# Mutating a minibinder against a PepSY domain-containing protein

The starting design is a 74-residue helical minibinder, set against a PepSY domain-containing protein from Microbacteriaceae. All structures and binding outcomes here are computed, not measured.

Target: MTPREAVATAQESHPGDLQSLELTTTRSGVVYRVELATAENEADVVVDATDGVLLDSRIERSDSFDPADPAISLSDVIDAQDAMQSANTIIDGPVESWTLTHSDGRLVYQVDFEGKDREIDVDAFTGDVVEIDD

Starting binder: RPEGYRGLDRSERDEYKRIERRYRREIYRHFREGDSDAEAEAAFRRLLAAASPGDRELLIELWNEIMREYAAAQ

Predicted complex (target, then binder):
């Protein structure tokens, strides 16, 4: 299942604009976690990445909508594979998960590695590794 | 999300979400490594005991969420 398919699946269940997308490994397999927002609600949807089954969903009222976080357009970003390659230039080893999200106003892939506590942020438009301020 | 979350600025909310994801990955790892359910629960209890009081509420919420996901995948 591609990132685009996972978002579409989540949006069928809970309409909203994409705010973050995570791919991670669980005991039952690989899952997507899709965060969707409307003006008044946030939804977190967990989709099985193999068969597209909805594993969980939660909806919460969003009392502090931040208008500086625009919806993510997957057509504008680099592929997750390219982001992982960029992160691998810094940390050698298998990727445990990645998250496409805004961080300090920048759209990034945050890449996490098995057995490491450090994550690597990769600019979602350029593929550049982002230097993290103190 | 905790009550204080609404008062955080954007940078602080992003950091909270990063911490949340890191804890979730740790719980997933204990479940994934092929240990028994009892061993995974024991690892979670050690994580919970080491955490600050504020983080404990988050960890309990994440544990419950992951248990629901696991049950649904069966």
């Amino acid at each position: 299942m591609t990132p685009r398919e996972a978002v579409a699946t989540a949006q069928e269940s809970h309409p909203g604009d994409l705010q973050s997308l995570e791919l991670t490994t669980t005991r039952s397999g690989v899952v997507y976690r899709v965060e969707l927002a409307t003006a008044e609600n946030e939804a977190d949807v967990v989709v099985d990445a193999t068969d597209g089954v909805l594993l969980d969903s939660r909806i919460e009222r969003s009392d502090s909508f931040d208008p500086a976080d625009p919806a993510i357009s997957l057509s504008d970003v680099i592929d997750a594979q390219d982001a992982m390659q960029s992160a691998n230039t810094i940390i050698d080893g298998p990727v445990e998960s990645w998250t496409l999200t805004h961080s300090d106003g920048r759209l990034v892939y945050q890449v996490d590695f098995e057995g490491k506590d450090r994550e690597i942020d990769v600019d979602a438009f350029t593929g550049d590794v982002v230097e993290i301020d103190d | 999300r905790p009550e204080g979350y609404r008062g955080l600025d954007r940078s602080e909310r992003d950091e909270y979400k990063r911490i949340e994801r890191r804890y979730r990955r740790e719980i997933y790892r204990h479940f994934r490594e092929g240990d028994s359910d009892a061993e995974a629960e024991a690892a979670f209890r050690r994580l919970l005991a080491a955490a600050s009081p504020g983080d404990r509420e988050l960890l309990i919420e994440l544990w419950n969420e992951i248990m629901r996901e696991y049950a649904a995948a069966q």

The binder's first helix lies across the target's strands, pointing arginines at acidic residues such as Glu22, Glu96, Asp112 and Glu119. Its third helix reaches the target's Val46, Leu55 and Asp56, while its N-terminal loop sits near the target's Glu42 and Asp63. This design is the current lead going into round 1. Mutations always refer to the binder.

## Round 1: R18S and E69S

Arg18 forms salt bridges with the target's Glu119 and Asp121, while Glu69 pairs with its Arg33 and rests against Val46. Compared with the current lead, the variant shows a predicted loss of affinity and is dropped. Ser18 has no lasting partner and Ser69 only grazes the target, so both are probably too short to replace the lost contacts.

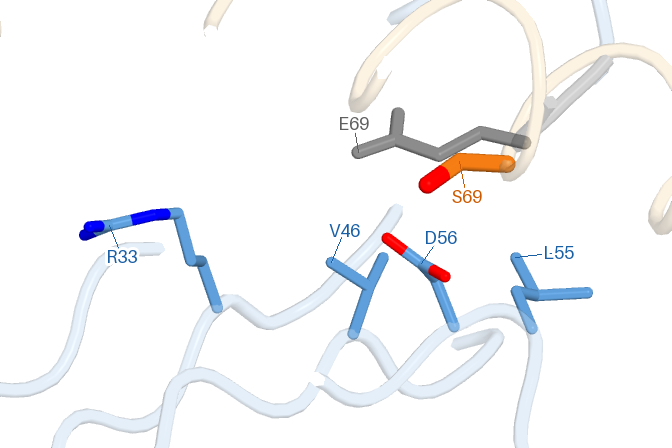
E69S near the target's Arg33, Val46, Leu55 and Asp56, with the old side chain gray, the new one orange and target residues blue. Dashes in these pictures mark polar contacts in a single prediction; the text goes by what most predictions agree on, which may be fewer bonds.

## Round 2: R22Q and R32P

Arg22 only skims the target, whereas Arg32 pairs with its Glu96 and hydrogen-bonds to its Thr25 backbone. These mutations appear to impair predicted binding severely, and the lead stays. The variant cannot be placed reliably. Proline lacks arginine's charge and disrupts helices, making it the likelier culprit.

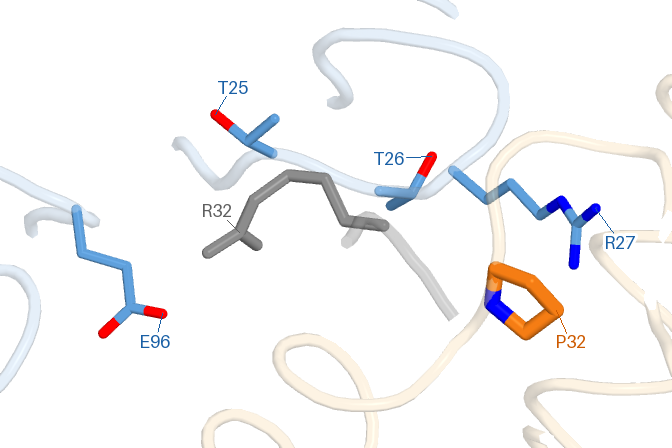
R32P, overlaid on the earlier pose, near the target's Thr25, Thr26, Arg27 and Glu96.

## Round 3: K17L and E65Q

Lys17 pairs with the target's Glu35, and Glu65 brushes its Arg33 and Asp56. Against the current lead, the variant ranks about equally for predicted binding and is not kept. Leu17 loses the salt bridge, while Gln65 leans on the target's Arg58. Either that bridge matters little or the changes offset each other.

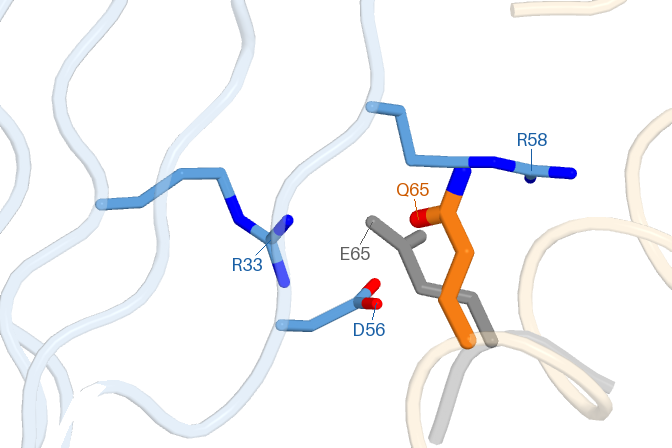
E65Q beside the target's Arg33, Asp56 and Arg58.

## Round 4: R24Y and Y28V

Arg24 pairs with the target's Glu22, and Tyr28 covers its Thr24 and Thr26 while hydrogen-bonding to Arg33. Put simply, the binder is predicted to stick far less tightly, so both mutations are discarded. No trustworthy pose emerges. Losing a charge and a broad ring together plausibly undermines the middle of the interface.

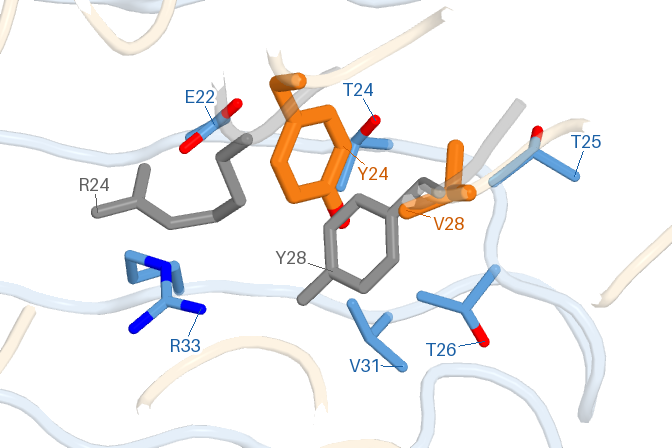
R24Y and Y28V, overlaid on the earlier pose, near the target's Glu22, Thr24, Thr26 and Arg33.

## Round 5: S11G and Y70E

Ser11 hydrogen-bonds to the target's Asp104, and Tyr70 lies against its Arg27. Predicted affinity shows essentially no change, and the lead stands. Glu70 adds a salt bridge to that arginine while Gly11 gives up the hydrogen bond, possibly an even trade.

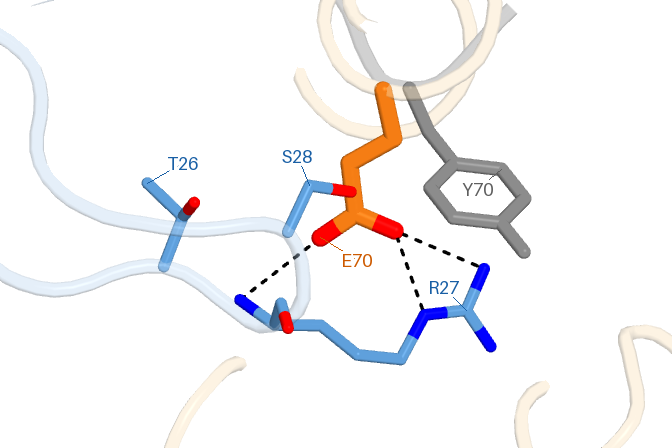
Y70E beside the target's Thr26, Arg27 and Ser28.

## Round 6: R1S and Y70E

Arg1 pairs with the target's Glu42 but sits near its positively charged Arg58, and Tyr70 still touches its Arg27. The combination appears to improve predicted binding and becomes the current lead. Glu70 now hydrogen-bonds to the Arg27 backbone, and the binder's Arg10 gains a salt bridge to the target's Asp66. Since Y70E brought no gain alongside S11G, relieving repulsion at position 1 may be what helps, unless S11G was masking a benefit.

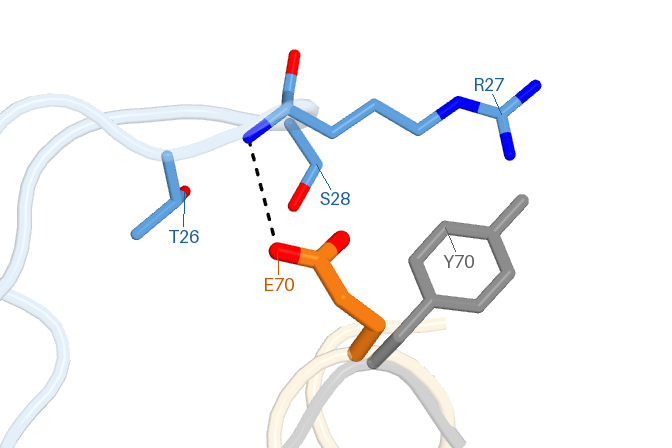
Y70E with the target's Thr26, Arg27 and Ser28.

## Round 7: R32F and E69R

Arg32 holds the target's Thr25 and Glu96, and Glu69 pairs with its Arg33. The variant ranks far below the current lead for predicted binding and is dropped. Phe32 keeps surface contact but loses the salt bridge. Arg69 finds the target's Asp44 and Asp56, yet crowds its Arg33 and Arg58, so repulsion may cancel the new attractions.

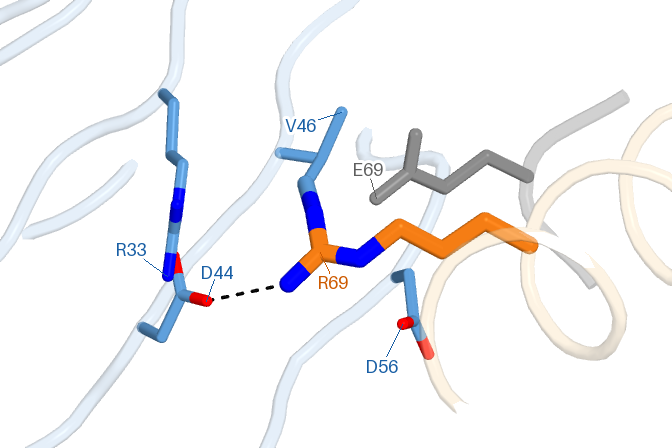
E69R among the target's Arg33, Asp44, Val46 and Asp56.

## Round 8: R6W, K17N and E69V

Arg6 sits near the target's Arg61, Lys17 now contacts its Ser64 and Phe65, and Glu69 pairs with its Arg33. The binder is expected to stick less tightly, leaving the lead unchanged. Trp6 meets the target's Ser64 and Val69 its Val46, but Asn17 has no stable partner. Lost contacts with the target's loop around Ser64 may contribute.

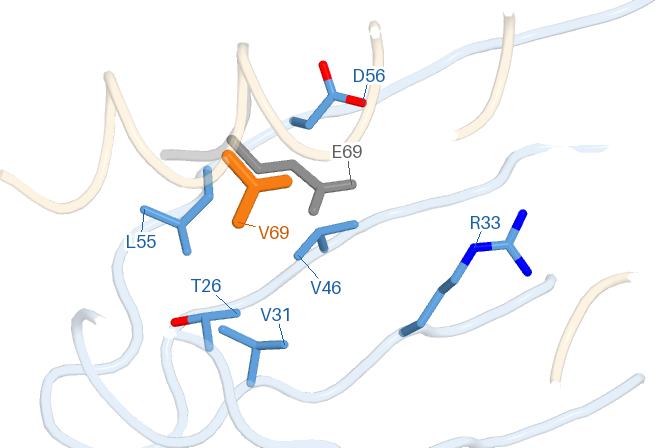
E69V near the target's Arg33, Val46, Leu55 and Asp56.

## Round 9: R13Q and E57D

Arg13 touches the target's Ser64 and pairs with its Asp66, while Glu57 has no regular partner. The variant shows a predicted loss of affinity and is set aside. Neither new residue engages the target, so removing a positive charge beside this acidic loop is the likelier cause.

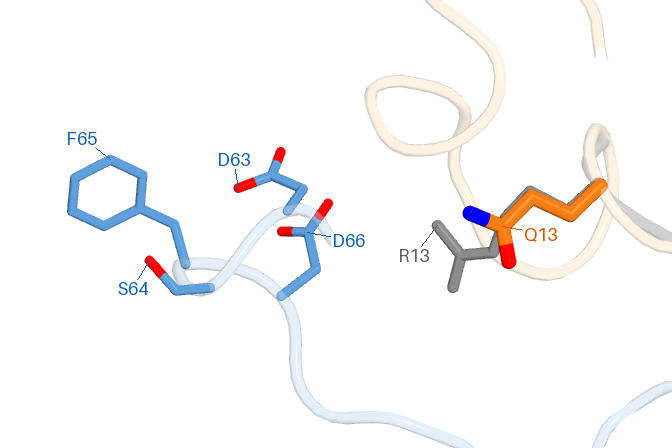
R13Q beside the target's Asp63, Ser64, Phe65 and Asp66.

## Round 10: R6W, A43M and E69V

Again Arg6 sits near the target's Arg61 and Glu69 pairs with its Arg33, while Ala43 is off the interface. This trio appears to improve predicted binding and becomes the current lead. Trp6 rests against the target's Ser62 and Phe65, and Val69 against its Val46, Leu55 and Asp56, a largely nonpolar patch that should suit valine.

Compared with round 8, this variant keeps Lys17 and adds Met43. Met43 makes no lasting target contact, and either difference could explain the reversal.

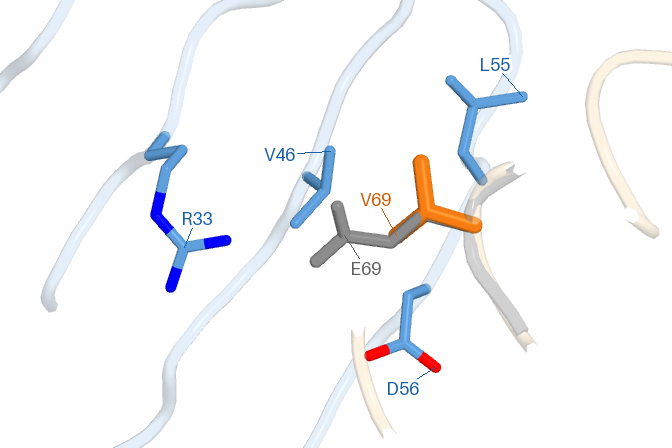
E69V with the target's Arg33, Val46, Leu55 and Asp56.

## Round 11: W6Y and V69E

Trp6 touches the target's Ser62 and Phe65, and Val69 covers its Val46, Leu55 and Asp56. The variant ranks below the current lead for predicted binding and is not kept. Tyr6 hydrogen-bonds to the target's Glu42. Glu69 regains the bridge to Arg33 but loses Leu55 and puts a negative charge beside Asp56, which may be the greater cost.

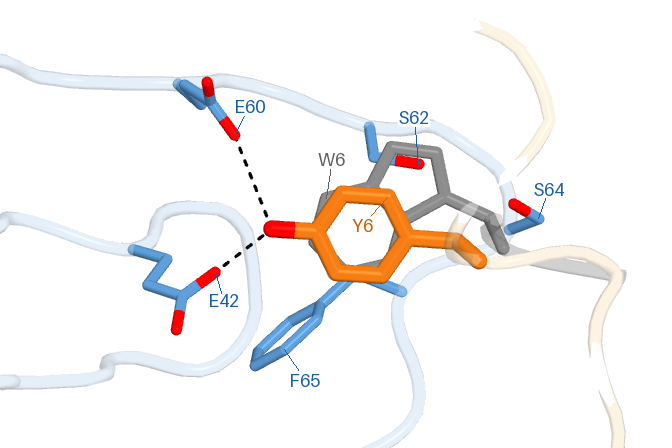
W6Y near the target's Glu42, Glu60, Ser62, Ser64 and Phe65.

## Round 12: R25H and R32Y

Both arginines pair with the target's Glu96, and Arg25 also holds its Asp112 and the backbone of Phe113 and Lys116. The binder is predicted to stick far less tightly, so the lead stays. Its position on the target becomes uncertain, probably because neither ring supplies the positive charge this acidic patch attracts.

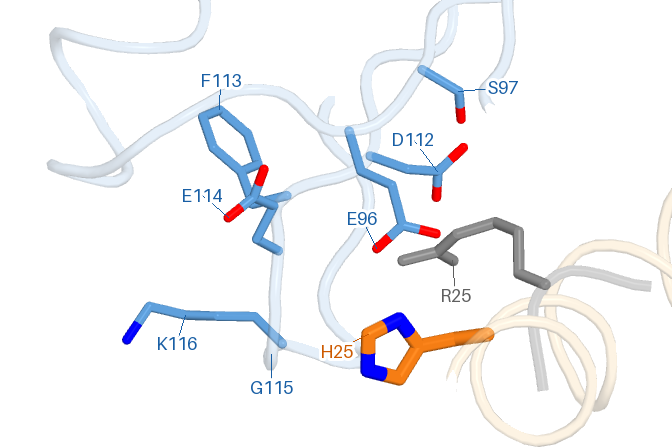
R25H, overlaid on the earlier pose, near the target's Glu96, Asp112, Phe113 and Lys116.

## Round 13: I60L and E61D

Neither Ile60 nor Glu61 consistently touches the target. The variant shows a predicted gain in affinity and becomes the current lead. Asp61 just brushes the target's Arg58, and the binder's Ser1 gains a hydrogen bond to the target's Glu42. These small changes do not clearly explain the result.

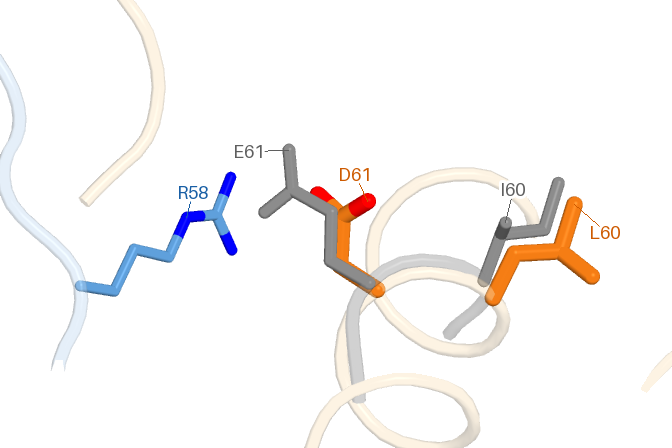
I60L and E61D with the target's Arg58.

## Round 14: W6H and R32N

Trp6 contacts the target's Ser62 and Ser64, while Arg32 spans its Thr25 to Arg27 and pairs with Glu96. These mutations appear to impair predicted binding and are dropped. Both smaller side chains only graze the target, and the lost Glu96 bridge is a likely contributor.

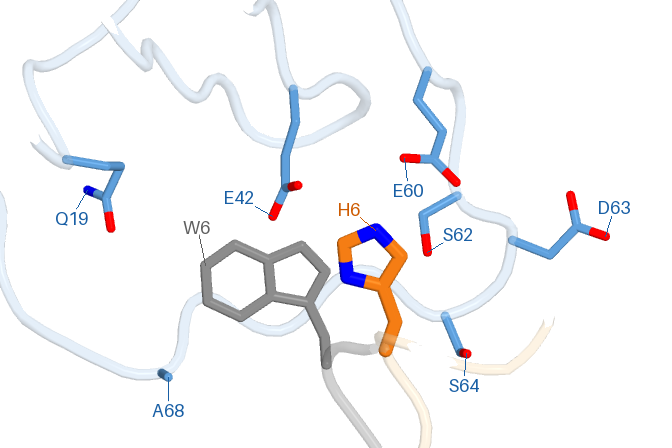
W6H near the target's Glu42, Glu60, Ser62 and Ser64.

## Round 15: I19R and A42R

Ile19 and Ala42 both lack regular target partners. The variant ranks about level with the current lead for predicted binding and is not adopted. Neither arginine engages the target, suggesting that positive charge is of little use without a partner in reach.

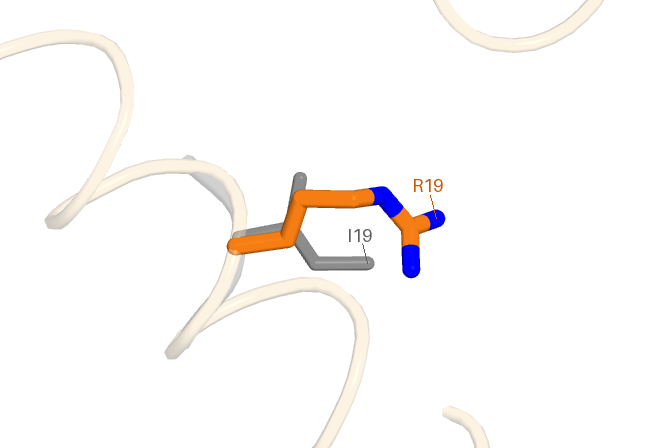
I19R, with no target residue close enough to draw.

## Round 16: P2H and W6T

Pro2 has no lasting partner, and Trp6 contacts the target's Ser62 and Ser64. The binder is expected to stick about as tightly as before, and the lead stands. Thr6 loses touch with the target while His2 settles against its Glu60. Either that contact compensates or tryptophan is dispensable.

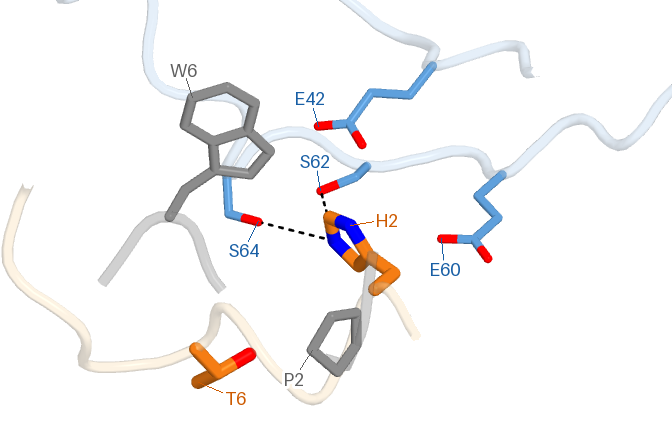
W6T and P2H, with the old binder overlaid on the new pose, near the target's Glu42, Glu60, Ser62 and Ser64.

## The best design

The round 13 lead is best overall, carrying R1S, R6W, A43M, I60L, E61D, E69V and Y70E. Its modelled interface is confident, and its predicted binding is far better than the starting design's.

Final binder: SPEGYWGLDRSERDEYKRIERRYRREIYRHFREGDSDAEAEAMFRRLLAAASPGDRELLLDLWNEIMRVEAAAQ

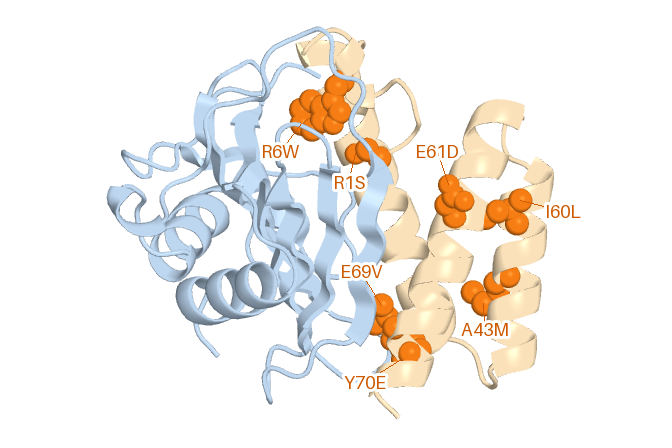
The final complex, with the target pale blue, the binder pale orange and side chains that differ from the start as orange spheres.

## What this target wants

The predictions favor long, positive side chains along the binder's first helix: Arg25 and Arg32 for the target's Glu96 and Asp112 patch, and Arg18 for its Glu119 and Asp121. They also favor keeping Arg13, Arg24 and Tyr28. Every variant replacing Arg32 does worse, although no mutation is tested alone.

At binder position 69, they lean toward a compact nonpolar residue against the target's Val46 and Leu55, though valine succeeds in only one of two combinations. Glu70 fits beside the target's Arg27, and a small polar residue suits position 1. Tryptophan works at position 6 but may not be essential.

The predictions argue against stripping charge from the central arginines, putting proline in the contact helix, or placing positive side chains beside the target's Arg33 and Arg58.